# Changing a nanobody against a DUF4440 domain-containing protein

Target, a DUF4440 domain-containing protein: MGTAQGDLVAALHEAEQRLQTAVRSGDVEVLDVLMDDRAVYTGPDGRSFTKDEDLTAHRSRALAVDVLDQHDLQVTVVGATGVTRLLASLQGTAAGTPFAARLRYTRTWVHTDGIWRVLAAHASAAPDTLPGLSAAE

Starting nanobody (VHH): EVQLVESGGGLVKPGGSLRLSCAASGFTLRDLRNFWFRQAPGKEREFVSAIRIDGSTYYADSVKGRFTISRDNAKNSLYLQMNSLRAEDTAVYYCVTDLPSFVPDYDYWGQGTLVTVSS

The two are predicted to dock like this:
């Protein structure tokens, strides 16, 4: 049996995978479970969105993610608080317009009632090339 | 295809009223946040009003009490009722909708409708 800390770390890794799968499939029931009702997402341009706004975009397919590749996942757990950091490559459509993005995420999670829920997420644009080079920046 | 088409602009005397409309196609307005922005000649675009998906409304201080944003979900349309118009309200008015976006500038703007407030 692993330690209580090790069990929480493994559960947070699994929660990130459930989140990724739910985003790729638009599974708003799973997204709803994985997000605290107070959750706020802040995108790479600094705009912040409530949980309800995020779920509605997925539910309506106004945001549809077809490809999501996660890399470099780092997980930190301190008590009932978790922080995940990762690089994601995404492709899909936004209101019918194709998009592609490479983003660095930091998510803050809280463990309550036996599950991990996202409380906050922030994304920054990541350049396509290492390090410090990109065609747009 | 996503489109936002504004209408209802025109020439009006100070103290008058106008109602702007914005018809949306290719998506459902109530699923997203909706805005009115304006741009006066030689000035930068400025926020006028917003309505969020829960129906809560927001206004710039310069228009609060005079302008009212509303949405008709059955017609997929956004409105701006403008009362007590002033010369400084002269601008091109834009209907705007944004998404939770992974890339900067994922918002949609109409072509604008001109409002001129003049004696």
């Amino acid at each position: 049996m692993g330690t209580a800390q090790g069990d929480l770390v493994a559960a947070l890794h699994e929660a990130e995978q459930r989140l990724q799968t739910a985003v790729r499939s638009g599974d708003v029931e799973v997204l709803d479970v994985l997000m605290d009702d107070r959750a706020v997402y802040t995108g790479p341009d600094g705009r912040s969105f409530t949980k309800d706004e995020d779920l509605t975009a997925h539910r309506s397919r106004a945001l549809a993610v077809d490809v999501l590749d996660q890399h470099d996942l780092q997980v930190t757990v301190v008590g009932a608080t978790g922080v995940t950091r990762l690089l994601a490559s995404l492709q899909g459509t936004a209101a019918g317009t194709p998009f592609a993005a490479r983003l660095r995420y930091t998510r803050t999670w809280v463990h309550t009632d036996g599950i991990w829920r996202v409380l906050a997420a922030h994304a920054s644009a990541a350049p396509d090339t290492l390090p410090g080079l990109s065609a747009a920046e | 295809e996503v489109q936002l088409v504004e209408s209802g602009g025109g020439l009006v005397k100070p103290g008058g009223s106008l109602r702007l409309s914005c018809a949306a196609s290719g998506f459902t307005l109530r699923d997203l946040r909706n805005f009115w922005f304006r741009q006066a000649p030689g000035k930068e675009r400025e926020f006028v009003s917003a309505i969020r998906i829960d129906g809560s409304t927001y206004y710039a201080d310069s228009v609060k009490g005079r302008f009212t944003i509303s949405r008709d979900n059955a017609k997929n349309s956004l409105y701006l009722q403008m009362n007590s118009l002033r010369a400084e309200d002269t601008a091109v008015y834009y209907c705007v909708t944004d998404l939770p976006s992974f890339v900067p500038d994922y918002d949609y703007w109409g072509q604008g409708t001109l409002v001129t407030v003049s004696s």

The site spans a target helix (D52 to S60), several strands (including Y41, R47 to T50, L63, A94 and F99) and neighboring loops (P44, D45, A62 and A95). It mixes nonpolar surface with charged side chains. The nanobody meets it mostly through its third binding loop, CDR3, with help from CDR1 and CDR2.

Target residues are always labelled as such below, and all others are the binder's. Numbering is sequential along each chain and follows no antibody scheme. Every structure and effect on binding here is a model's prediction, plausible but unmeasured.

## Round 1: D105G

The first change strips the side chain from D105 in CDR3, which only grazes target D45. For D105G, the model expects binding to hold.

Glycine makes no lasting contact, and neighboring P104 loses its hold on target D45. Neither contact seems to count for much. A tie leaves the best design so far in place, so we keep the starting sequence.

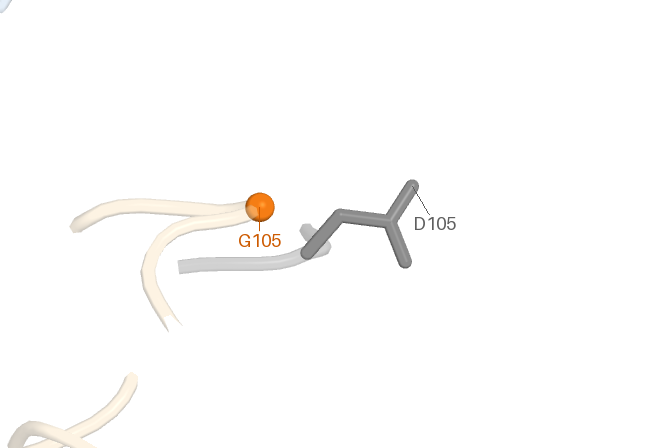
D105G, with no target residue near enough to draw; close-ups show the old side chain in gray, the new one in orange and target residues in blue. Dashes in these pictures mark polar contacts in a single prediction; only those that persist from model to model count as bonds in the text.

## Round 2: L99Y

L99 in CDR3 rests against target A94, and tyrosine puts a larger, aromatic side chain there. Predicted binding with L99Y holds steady.

Tyrosine still meets target A94. Elsewhere, Y106 reaches target T97, while P104 leaves target D45 and the like-charged D105 approaches it. The ring finds no new partner, which may be why it adds nothing.

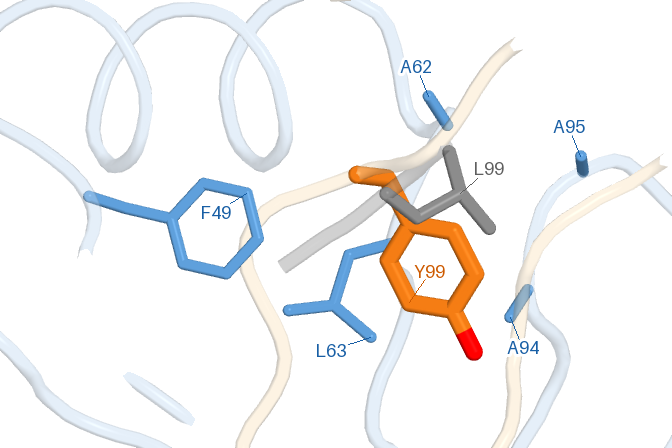
L99Y with target F49, A62, L63, A94 and A95.

## Round 3: D31Y

D31 in CDR1 lies against T56 and S60 on the target helix. The D31Y variant is predicted to perform on par with the best design so far.

Tyrosine touches the same residues, and V103 gains contact with target F99. Position 31 apparently has room for a ring and does not need a negative charge.

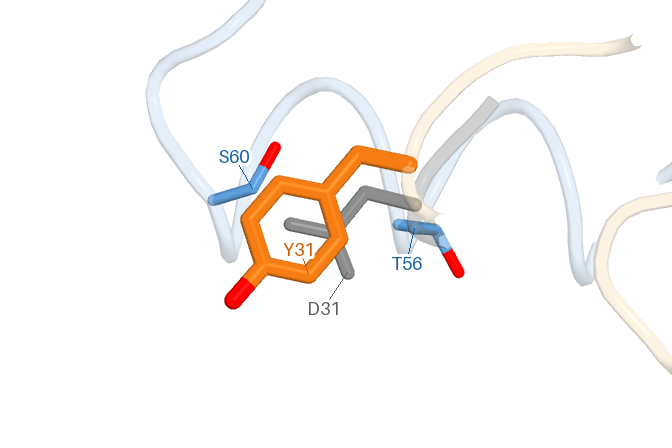
D31Y with target T56 and S60.

## Round 4: R33Q

Let's talk about R33Q. In CDR1, R33 hydrogen-bonds to the backbone of target S48 and lies against target F49 and E53. The change badly hurts predicted binding.

The model can no longer place the nanobody with confidence, so there are no new contacts to read. Glutamine can donate hydrogen bonds, but it is shorter and neutral, suggesting that arginine's reach or charge matters. R33 stays.

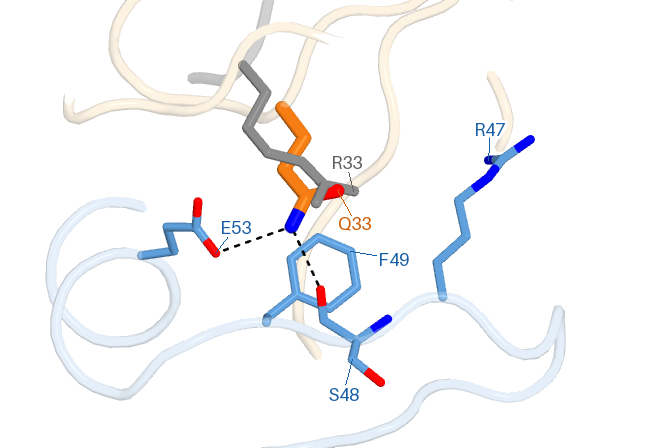
R33Q with target R47, S48, F49 and E53.

## Round 5: D98G

D98 in CDR3 forms a salt bridge with target R47 and also touches target F49. For D98G, the model expects binding to fall sharply.

No reliable bound arrangement emerges. Losing the charge pair is a likely cause, although glycine also makes the backbone more flexible, and this round cannot separate the two effects. We keep D98.

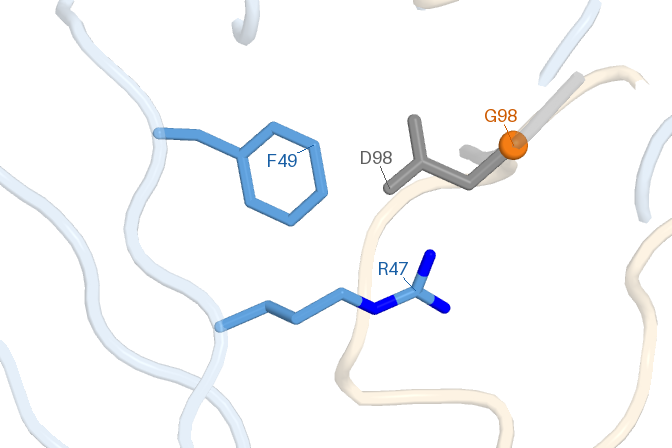
D98G with target R47 and F49.

## Round 6: R33Y

Tyrosine now replaces R33, the arginine that bonds to the target S48 backbone and contacts target F49 and E53. Modelled binding with R33Y worsens greatly.

The nanobody's placement is again uncertain. Neither a polar amide nor a bulky ring substitutes for arginine, so the need is probably for a long, positive hydrogen-bond donor beside the acidic target E53.

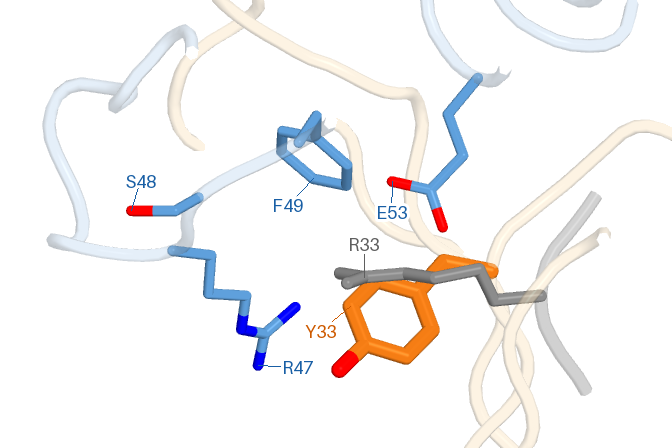
R33Y with target R47, S48, F49 and E53.

## Round 7: D105H

Histidine removes the negative charge of D105, which sits at the fringe of target D45. In the model, the D105H variant performs about as well as the best design so far.

Histidine only brushes target D45 and R47. V103 picks up target F99 and Y106 picks up target T97, while P104 loses target D45. Together with the glycine result, this suggests that side chain 105 contributes little.

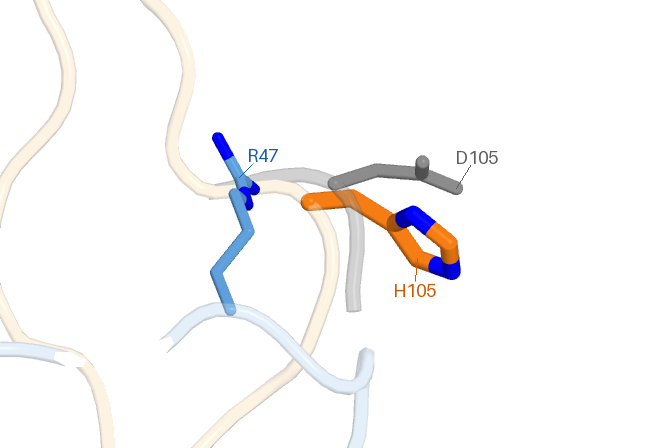
D105H with target R47.

## Round 8: P100A

Consider P100A, which removes a CDR3 proline ring seated against target F49 and A57. It leaves predicted binding essentially unchanged.

Alanine touches target F49 and E53, and the interface shifts around it. R33 gains a salt bridge to target E53, and L99 and V103 reach target L63. Meanwhile D31 loses target T56, and F102 loses target L63 and L90. The gains and losses may cancel, and the starting design remains our reference.

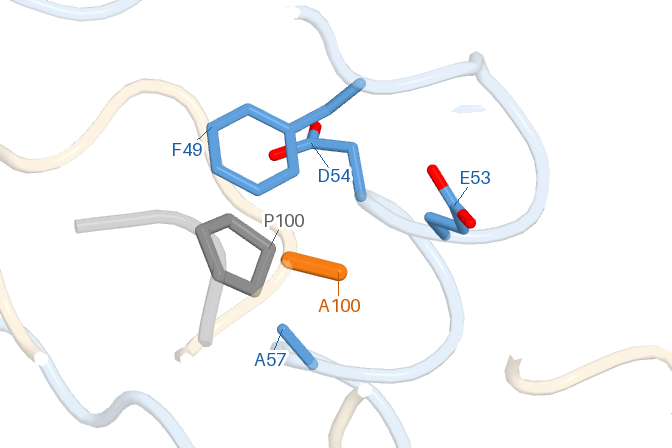
P100A with target F49, E53, D54 and A57.

## Round 9: Y106A

Y106 in CDR3 leans on target A94 and F99, and alanine cuts it back to a methyl group. For Y106A, the model expects binding to rise.

Alanine itself merely skims target D45 and R47. However, P100 now reaches target Y41 and V103 reaches target F99, though P104 loses target D45. Removing the ring plausibly lets the rest of the loop settle better: a residue can touch the target and still hinder its neighbors. Y106A is carried forward.

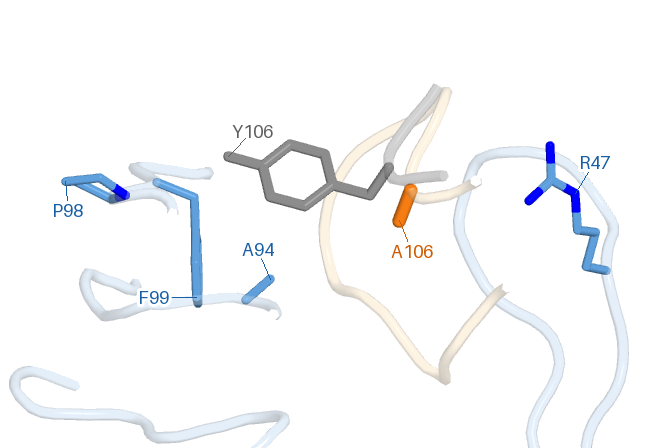
Y106A with target R47, A94, P98 and F99.

## Round 10: P100N

In the Y106A design, P100 sits against target Y41, F49 and A57. Asparagine brings a polar amide to this largely nonpolar patch. Computed binding with P100N becomes far worse.

Asparagine contacts target L63 instead. The backbone hydrogen bond between S101 and target Y41 disappears, as does the salt bridge from D107 to target R47. R33 also comes close to that like-charged target arginine. New packing of D98 on target R47 and F102 on target Y41 does not compensate. The amide probably suits the patch poorly and displaces the loop, so proline stays.

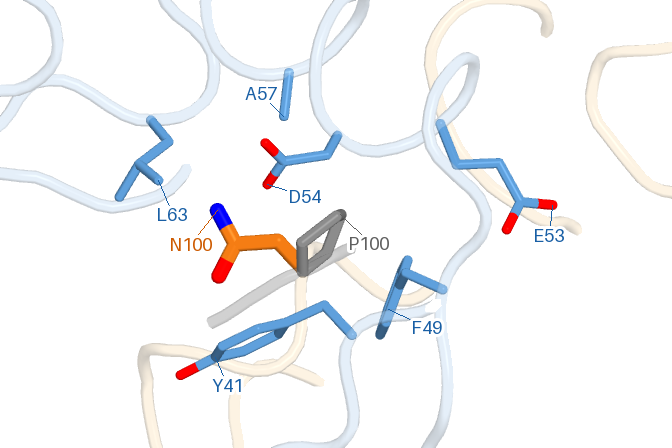
P100N with target Y41, F49, E53, D54, A57 and L63.

## Round 11: A106V

Valine adds bulk to A106, which has only glancing contact with target D45 and R47. The A106V variant is predicted to perform worse than the best design so far.

Valine rests on target A94, as tyrosine did, and P100 loses target Y41. This supports the idea that larger side chains at 106 keep the loop from its better seating. Alanine is retained.

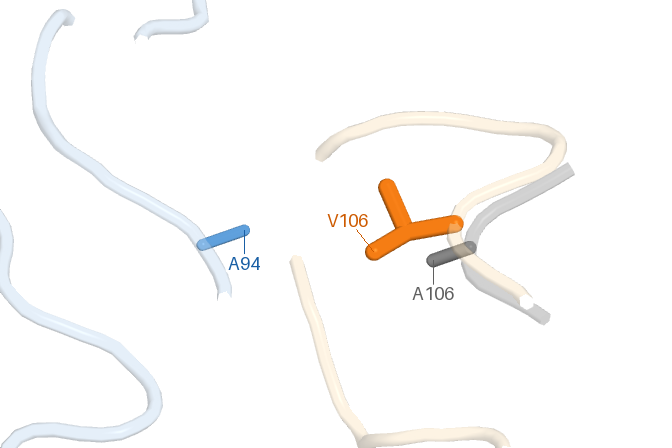
A106V with target A94.

## Round 12: F102P

Let's turn to F102P. F102 in CDR3 is nestled among target L63, V65, L90, F99, L103 and Y105. Replacing it with proline helps predicted binding.

Proline keeps only target L63 and F99. P104 regains target D45, though the like-charged D105 also draws near it. These contacts do not explain the gain. Proline restricts the backbone, so it may favor a loop shape that fits the site. Y106A+F102P becomes the best design so far.

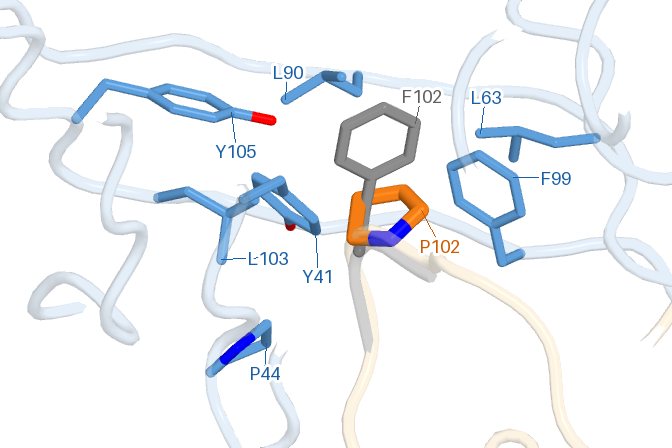
F102P with target Y41, P44, L63, L90, F99, L103 and Y105.

## Round 13: S101I

S101, now between two prolines in CDR3, makes a backbone hydrogen bond with target Y41. For S101I, the model expects binding to fall.

Isoleucine instead presses on target L63 and A94. P102 gains target L103, and A106 gains a backbone hydrogen bond with target D45. But L99 and P102 both lose target L63, and P104 loses target D45. The branched side chain seems to take space its neighbors were using, and we keep serine.

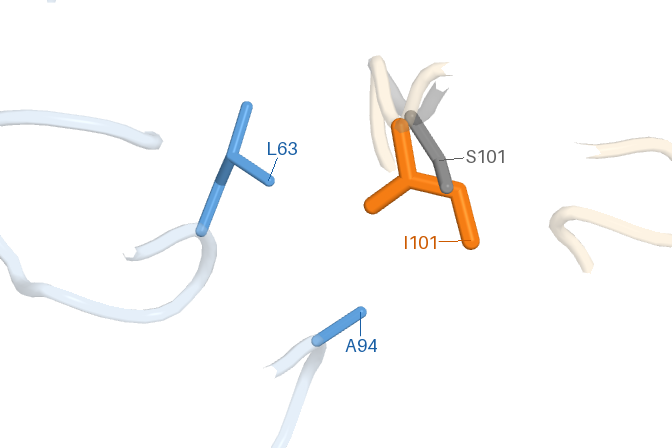
S101I with target L63 and A94.

## Round 14: D31N

Asparagine preserves the shape of D31, which contacts target T56 and S60, while removing its charge. Predicted binding with D31N holds.

Those helix contacts persist, although P104 slips off target D45. As with tyrosine, the charge appears dispensable, but the change offers no advantage and is not kept.

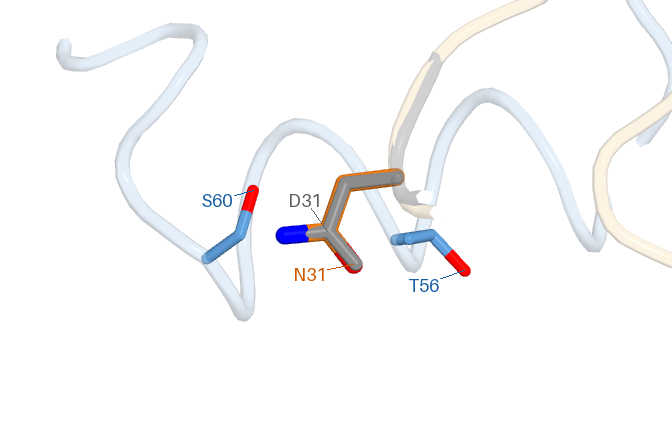
D31N with target T56 and S60.

## Round 15: P100I

Isoleucine offers a different nonpolar shape in place of P100, against target Y41, F49 and A57. In the model, the P100I variant matches the best design so far.

It keeps target Y41 and F49 and trades target A57 for target D54, while L99 loses target L63. Alanine and isoleucine are tolerated where asparagine is not, so nonpolar character may matter more than the ring, though each was tried in a different background. Proline remains.

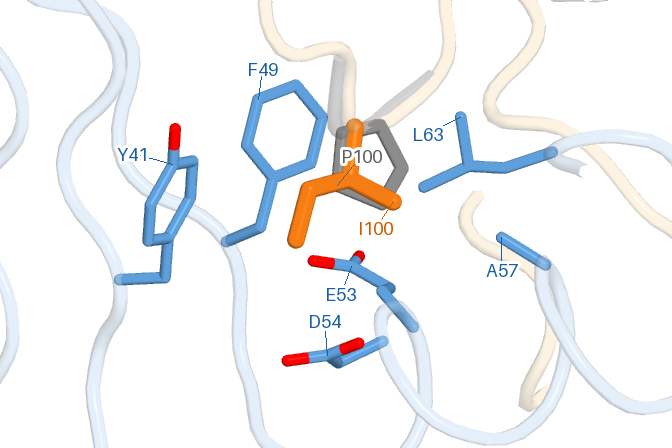
P100I with target Y41, F49, E53, D54, A57 and L63.

## Round 16: D31L

Take D31L, which puts a purely nonpolar side chain where aspartate meets target T56 and S60. It hurts predicted binding.

Leucine keeps target T56 but loses target S60, and L99 loses target L63. Aspartate, asparagine and, in the starting background, tyrosine all carry a polar group and reach target S60. This hydroxyl-bearing stretch of helix may therefore prefer a polar partner. D31 stays.

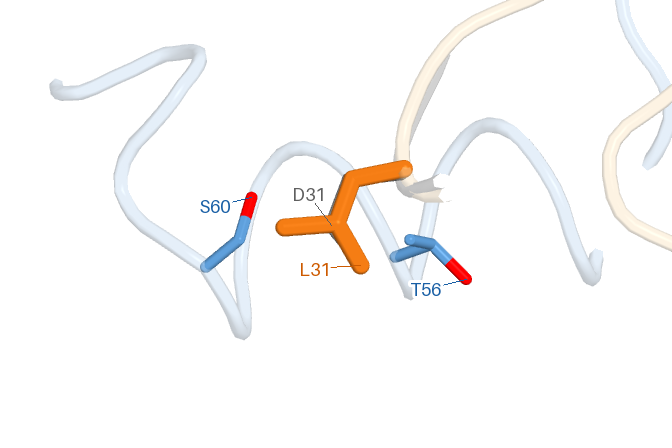
D31L with target T56 and S60.

## The final design: F102P+Y106A

The best design overall is F102P+Y106A. It is predicted to bind far better than the starting nanobody, with moderate confidence in the modelled interface.

Final sequence: EVQLVESGGGLVKPGGSLRLSCAASGFTLRDLRNFWFRQAPGKEREFVSAIRIDGSTYYADSVKGRFTISRDNAKNSLYLQMNSLRAEDTAVYYCVTDLPSPVPDADYWGQGTLVTVSS

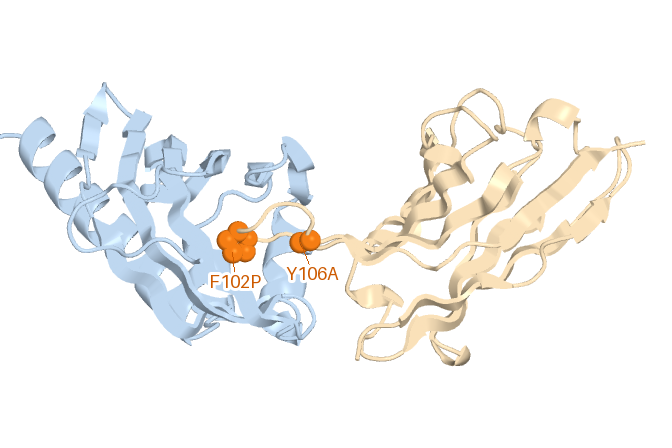
The whole final complex, with the target in pale blue, the binder in pale orange and the side chains changed by F102P+Y106A as orange spheres.

## What this target wants from a binder

The predictions favor charged anchors facing the target strand from R47 to F49. Arginine at 33 bonds to the target S48 backbone, and aspartate at 98 pairs with target R47. Every replacement tried at these positions is very costly in the model. R52 and D107 add salt bridges to target E53 and R47 respectively, I53 rests on the target helix, and Y108 bonds to the target A94 backbone, though none of these was varied.

Within CDR3, the predictions favor a nonpolar residue at 100 against target Y41 and F49, serine at 101, proline at 102 and a side chain as small as alanine at 106. The fit of the whole loop seems to matter more than how much any one side chain touches. Position 99 accepts leucine or tyrosine, 105 tolerates glycine or histidine, and 31 accepts varied side chains with a polar group.

The model argues against disturbing R33 or D98, and against asparagine at 100, isoleucine at 101, added bulk at 106 or leucine at 31.